# Editing a minibinder against a DUF2267 domain-containing protein

The target is a DUF2267 domain-containing protein from Alphaproteobacteria.

Target sequence: MEELINRIMAAAGIEEDVAKNAIGIILGFLNKEGPEDKMELIFDALPGAKELVDARAAAGSGGGFLSGLGSMMGGGMGAMAALNELTNAGLDMDGVQSVVKELVSYAKEKAGDDVVNEVVSQIPGLSQIV

Starting binder sequence: HRRRIEEELERIERIARRIIREAKAVFRRYLRRRRLRQRLRRQGAAAAEAGKYAPSPEEMRAVTFYFRLYIGAIIALVIVEDERKKLHQ

The structures and binding effects below, however plausible, are computed predictions rather than measurements.

## Round 1

The binder variant with Phe67Trp and Ala73Ile is predicted to bind worse than the baseline, which is the starting design. Trp67 keeps the largely hydrophobic contacts of phenylalanine (target Phe29, Ala79, Ala82, Leu83 and Leu86) and adds Val96, while Ile73 reaches target Leu126 and Ile129. However, binder Ile15 and Tyr70 lose packing, so the added bulk may displace neighbors. Neither edit is kept.

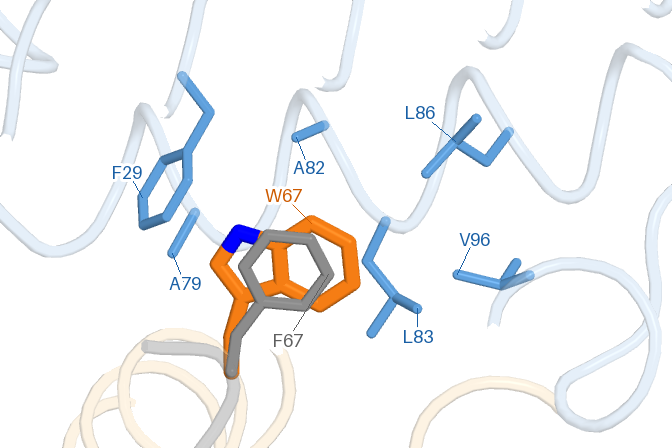
Phe67Trp near target Phe29, Leu83 and Val96, with the old side chain gray, the new one orange and target residues blue. Only one of the repeated predictions is pictured each time, with dashes for its possible hydrogen bonds; a bond that most other predictions lack is treated as absent in the text.

## Round 2

After Arg68Tyr and Tyr70Phe, the binder is expected to bind about as before, and the baseline stands. Tyr68 trades a salt bridge to target Glu33 for a hydrogen bond and extra packing. Phe70, lacking a hydroxyl, gives up a hydrogen bond to the target Met93 backbone and rests on Val96 and Gln97. These exchanges may cancel.

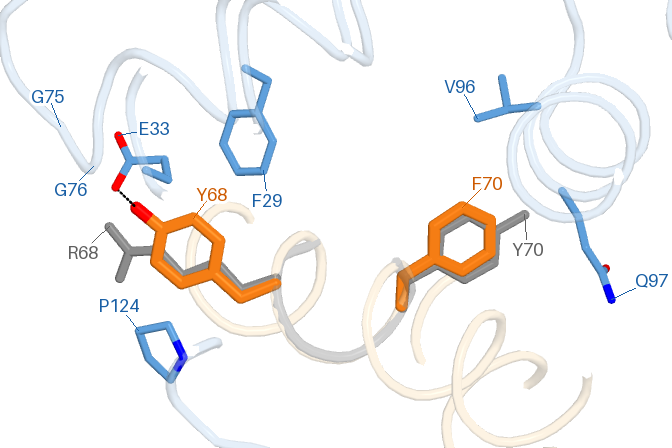
Arg68Tyr and Tyr70Phe with target Glu33, Val96 and Gln97.

## Round 3

Modelled with the target, the Arg34Val, Leu69Lys and Ile75Leu variant is seemingly a much weaker binder and is dropped. Valine cannot make arginine's hydrogen bonds to target Asn84 and Asn88. Charged Lys69 loses the hydrophobic contact with target Ile129, and Leu75 shifts from target Val104 toward Ile123. Any of these may contribute.

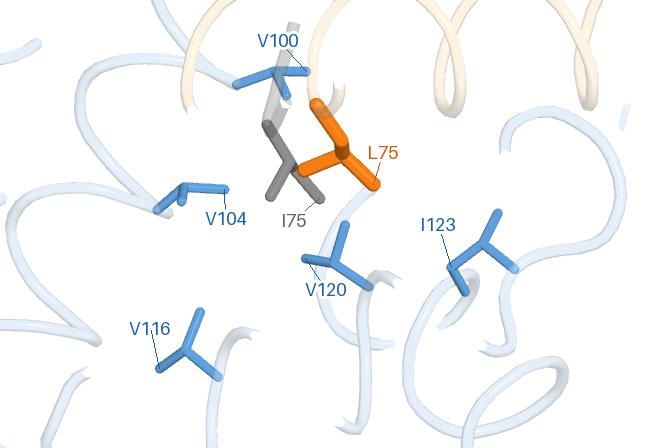
Ile75Leu among target Val104, Val120 and Ile123.

## Round 4

The computed effect of Tyr30Val, Phe67Val, Arg68Glu and Ile75Ala is strongly unfavorable, and the baseline stays. No reliable bound arrangement emerges. The smaller side chains presumably leave gaps against target Met80, Leu83 and Val104, while Glu68 would face a like charge in target Glu33.

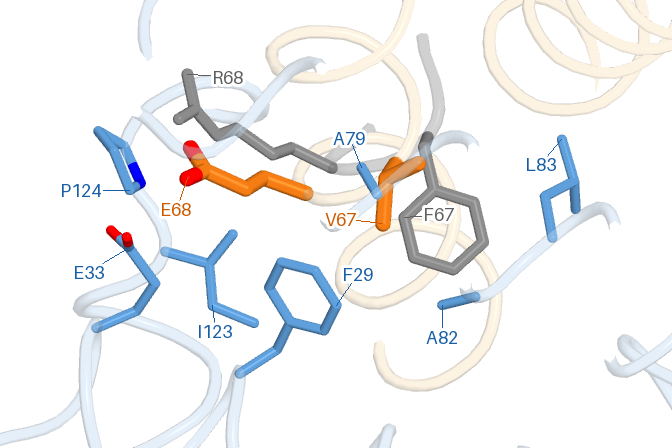
Arg68Glu and Phe67Val with target Phe29, Glu33 and Leu83.

## Round 5

The Phe65Arg, Tyr70Phe and Ile79Thr variant looks neither better nor worse in prediction and is not adopted. Positions 65 and 79 at most graze the target, before and after. Phe70 again settles on target Val96 and Gln97. Binder Arg28 gains a salt bridge to target Asp94, perhaps offsetting lost packing elsewhere.

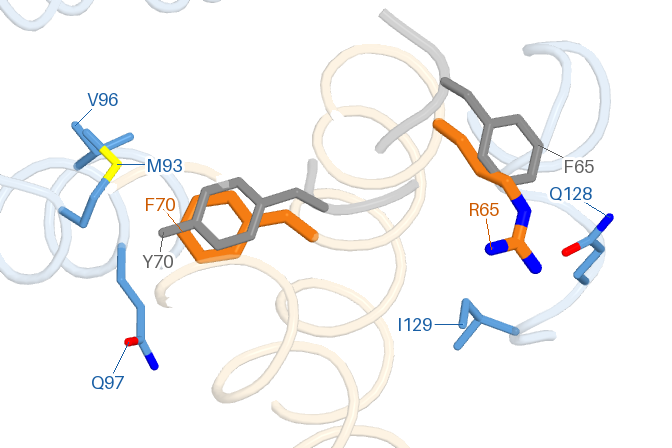
Tyr70Phe and Phe65Arg with target Val96, Gln97 and Gln128.

## Round 6

After Phe67Leu, Val78Gln and Glu81Gln, the binder is predicted to bind far more loosely, so the edits are discarded. Its placement on the target is uncertain. Leucine may underfill the site of the Phe67 ring, and polar glutamine may poorly replace Val78 against target Lys101 and Val104.

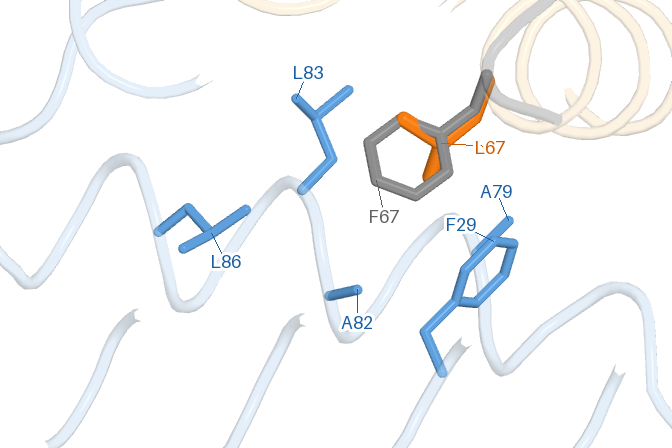
Phe67Leu with target Phe29, Leu83 and Leu86.

## Round 7

With Glu10Asp, Ala50Val, Thr64Ser and Tyr70Phe, the modelled binder is seemingly stronger and becomes the baseline. Where Thr64 rests on target Ala79, the smaller Ser64 sits against Gly76 and hydrogen-bonds to its backbone. Phe70 repeats its earlier packing, and positions 10 and 50 make no lasting contact. Since Tyr70Phe also appears in two neutral variants, Ser64 is a plausible contributor, though it is not tested alone.

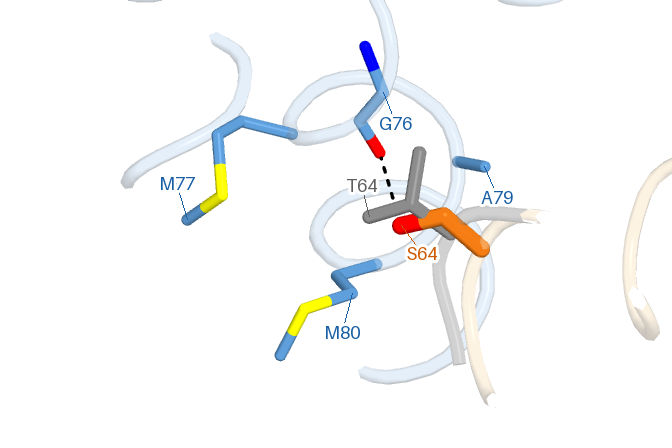
Thr64Ser beside target Gly76 and Ala79.

## Round 8

Arg34Tyr with Glu81Asp has no clear computed effect on binding, and the baseline holds. Tyr34 keeps the hydrogen bond to target Asn88, loses the one to Asn84, and spreads its ring over both and Thr87. Asp81 loses a marginal contact with target Lys101. Gains and losses appear balanced.

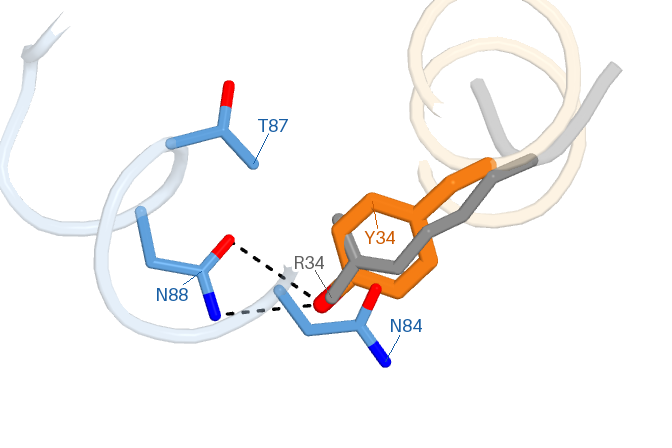
Arg34Tyr with target Asn84, Thr87 and Asn88.

## Round 9

The Ile19Asn, Phe70Asn, Ile75Val and Val78Ile variant is predicted to bind far worse than the baseline and is set aside. The polar asparagines give up packing on target Ile129 (position 19) and on Val96 and Gln97 (position 70). Val75 no longer reaches target Val104, and Ile78 loses Lys108. Reduced nonpolar coverage is the probable cause.

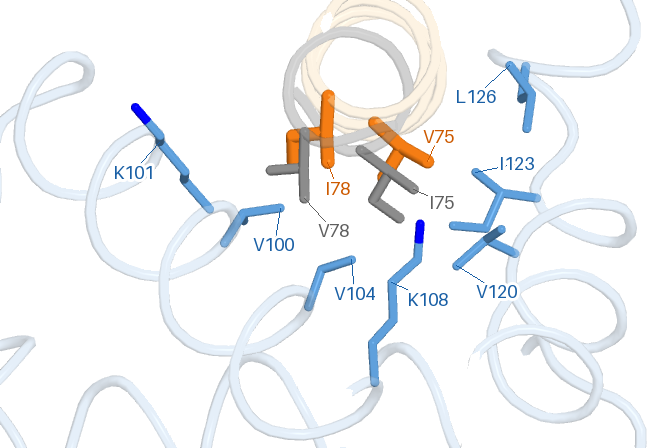
Val78Ile and Ile75Val with target Val104, Lys108 and Val120.

## Round 10

After Tyr30Ser, Val63Leu, Leu69Ile and Ala73Arg, the binder is expected to bind more loosely, leaving the baseline unchanged. Ser30 loses tyrosine's packing on target Met80, Leu83 and Asn84 and its hydrogen bond to Asn84, plausibly the main cost. Leu63 still touches target Met80, Ile69 moves from Ile129 to Gly125, and Arg73 only brushes that loop.

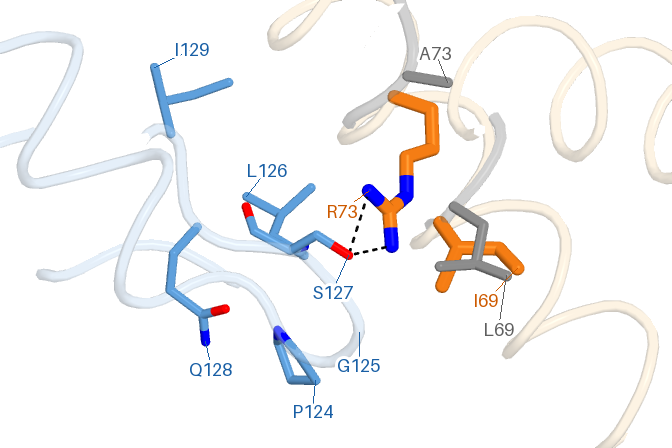
Leu69Ile and Ala73Arg along target Gly125, Leu126 and Ile129.

## Round 11

In the modelled complex, the Phe27Trp, Leu31Val, Arg68Asn and Val78Ile variant is seemingly much weaker, and it is not kept. Positions 27, 31 and 78 retain their partners. Short, neutral Asn68 loses arginine's salt bridge to target Glu33, its hydrogen bond to the Gly75 backbone and its packing on Ala79. This may explain much of the decline, although binder Tyr30 and Arg34 also lose some hold on target Asn84.

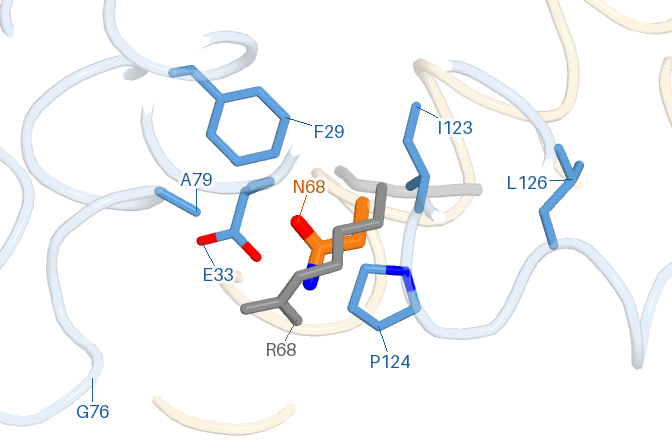
Arg68Asn with target Phe29, Glu33 and Ala79.

## Round 12

The computed effect of Glu7Arg, Arg29Pro and Arg34Tyr is favorable, and all three enter the baseline. Tyr34 makes the same contacts as in round 8, while binder Leu31 gains target Met93 and binder Arg35 packs against Thr87. Positions 7 and 29 stay off the target, so the contacts do not fully explain why this combination fares better than round 8.

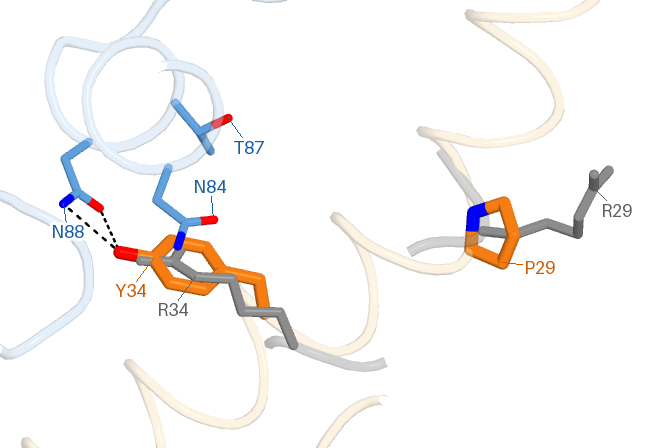
Arg34Tyr and Arg29Pro, shown with target Asn84, Thr87 and Asn88.

## Round 13

The His1Ser and Ile75Met variant is predicted to bind better and replaces the baseline. Position 1 makes no steady contact, and Met75 lies on target Val104 and Val120 as isoleucine does. Binder Leu69 gains target Leu126, and Phe70 gains target Met93. Flexible, unbranched methionine may let the helix seat more closely, but its share is not isolated.

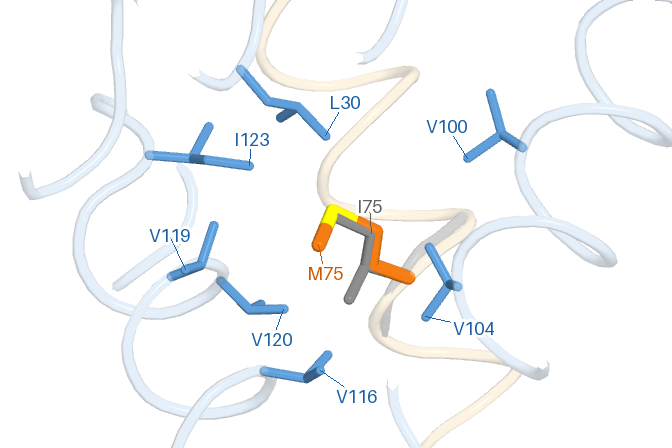
Ile75Met among target Val100, Val104 and Val120.

## Round 14

After Asp10Glu, Tyr34Arg and Met75Leu, the predicted binding is looser, and the baseline is retained. Position 10 remains off the interface. Arg34 recovers its hydrogen bond to target Asn84 but loses packing on Thr87 and Asn88. Leu75 misses target Val104, as in round 3, suggesting that shape matters here alongside hydrophobicity.

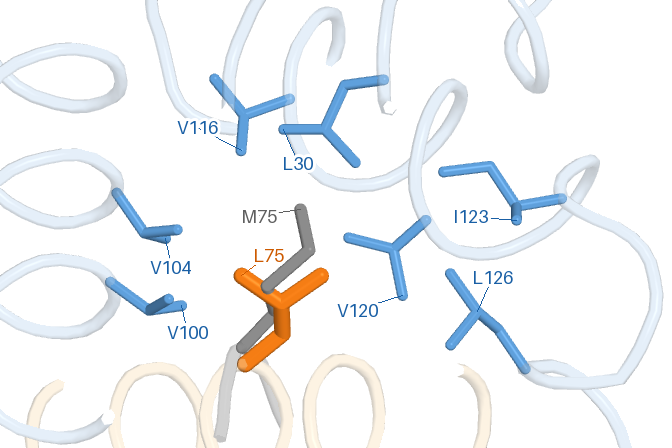
Met75Leu with target Val104 and Val120.

## Round 15

With Ile20Thr, Lys24Glu and Leu31Phe, the modelled binder is seemingly far weaker, so none is carried forward. Glu24 replaces a salt bridge to target Asp94 with a like-charge pairing and loses the hydrogen bond to Gln97, a probable penalty. Thr20 also leaves target Gln97, whereas Phe31 keeps leucine's partners.

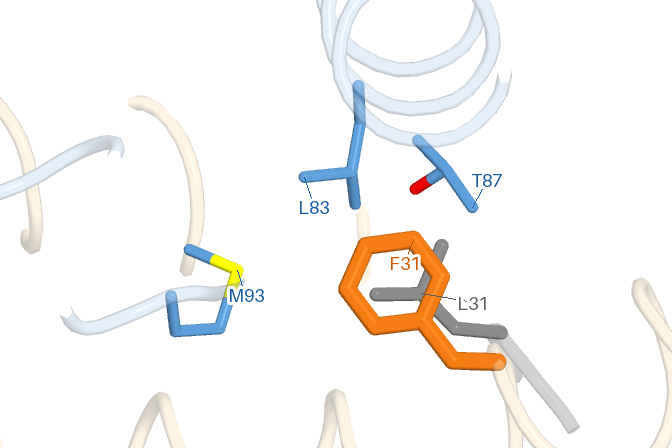
Leu31Phe against target Leu83, Thr87 and Met93.

## Round 16

Phe65Trp with Ala73Pro has a strongly unfavorable computed effect, and the baseline stays. Both positions lose only faint contacts, but binder Arg68 and Leu69 also come off target Pro124 and Leu126. Proline lacks a backbone amide hydrogen and may distort the binder's third helix, which carries much of the interface.

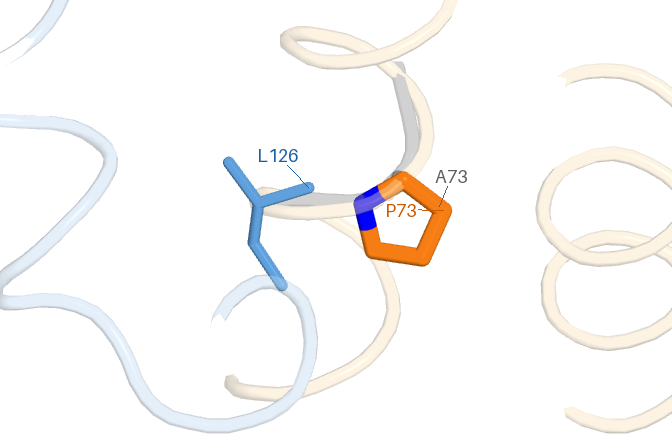
Ala73Pro near target Leu126.

## Round 17

The Tyr34Asn, Leu69Ile and Gly72Leu variant looks like a worse binder in prediction and is dropped. Asn34 merely skims target Asn84, losing the ring's packing and the hydrogen bond to Asn88. Ile69 exchanges target Leu126 for Ile129. Leu72 adds packing on target Ile123, apparently too little to compensate.

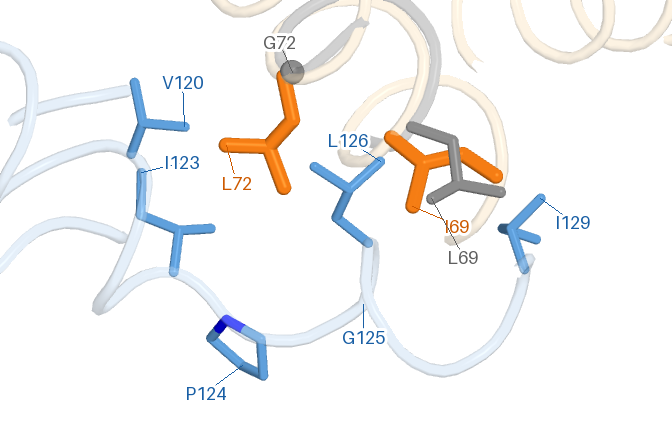
Leu69Ile and Gly72Leu with target Ile123, Leu126 and Ile129.

## Round 18

After Tyr34Arg, Ser64Ile and Arg68Ile, the binder is expected to bind far more loosely, and the baseline stands. No dependable complex is obtained. Isoleucine side chains cannot supply the hydrogen bonds to the target Gly75 and Gly76 backbone or the salt bridge to Glu33, and Ile64 may crowd Gly76.

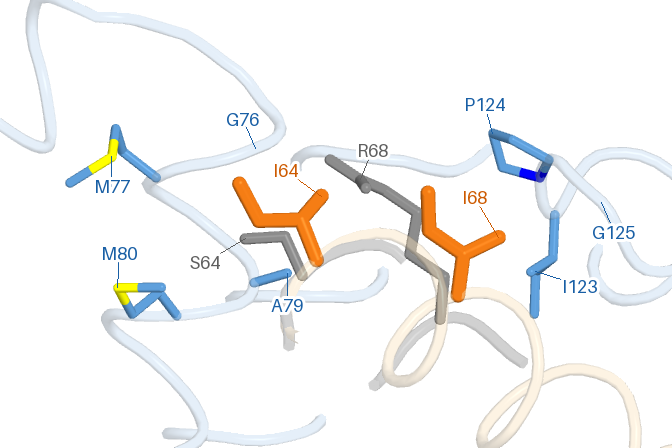
Arg68Ile and Ser64Ile, laid onto the earlier design's pose, near target Gly76, Ala79 and Pro124.

## Round 19

Modelled with the target, the Ile20Val and Arg35Asn variant is seemingly no different as a binder and is not adopted. The shorter side chains largely withdraw from target Gln97 and Thr87, respectively, suggesting that these contacts contribute little.

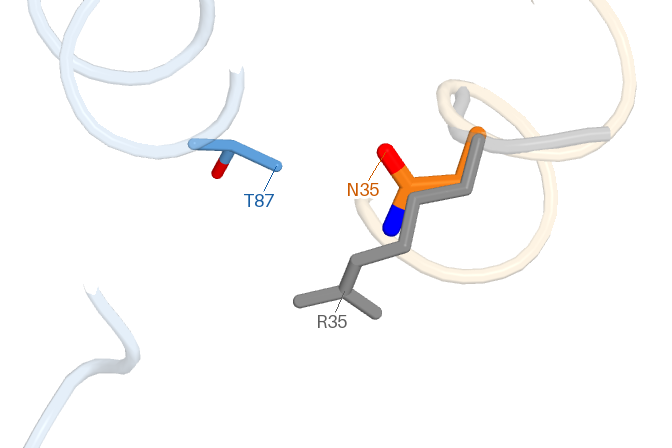
Arg35Asn beside target Thr87.

## Final design

The best design is the round 13 baseline, predicted to bind far better than the start, with a confidently modelled interface. It carries His1Ser, Glu7Arg, Glu10Asp, Arg29Pro, Arg34Tyr, Ala50Val, Thr64Ser, Tyr70Phe and Ile75Met.

Final binder sequence: SRRRIERELDRIERIARRIIREAKAVFRPYLRRYRLRQRLRRQGAAAAEVGKYAPSPEEMRAVSFYFRLFIGAIMALVIVEDERKKLHQ

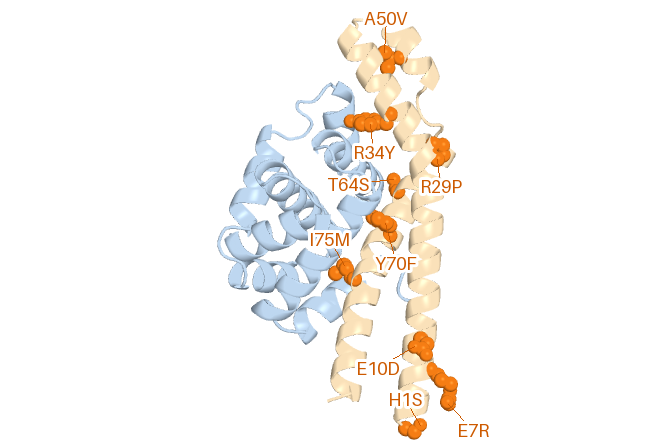
The final complex, with the target pale blue, the binder pale orange and side chains that differ from the start as orange spheres.

## What the target wants

Because edits come in groups, preferences at single positions are inferences. The predictions favor a nonpolar core supplied by the binder's first and third helices. Phe67 covers target Phe29, Leu83 and Leu86, Tyr30 covers target Met80 and Asn84, and Phe70 covers target Met93, Val96 and Gln97. Binder position 75 suits methionine or isoleucine, which span target Val104 and Val120. Binder Ile19 and Leu69 meet the target's hydrophobic C-terminal loop.

Around this core, the predictions favor matched polar groups. Binder Lys24 pairs with target Asp94, and Arg68 with Glu33, although tyrosine at 68 appears tolerated. A small serine at binder position 64 bonds to the target Gly76 backbone. Position 34 suits tyrosine or arginine, both long enough to hydrogen-bond to target Asn88.

The predictions disfavor shrinking the aromatic anchors, enlarging Phe67, and placing polar residues at binder positions 19, 69 or 70. They also argue against acidic residues facing target Glu33 or Asp94, and against proline in the middle of the third helix.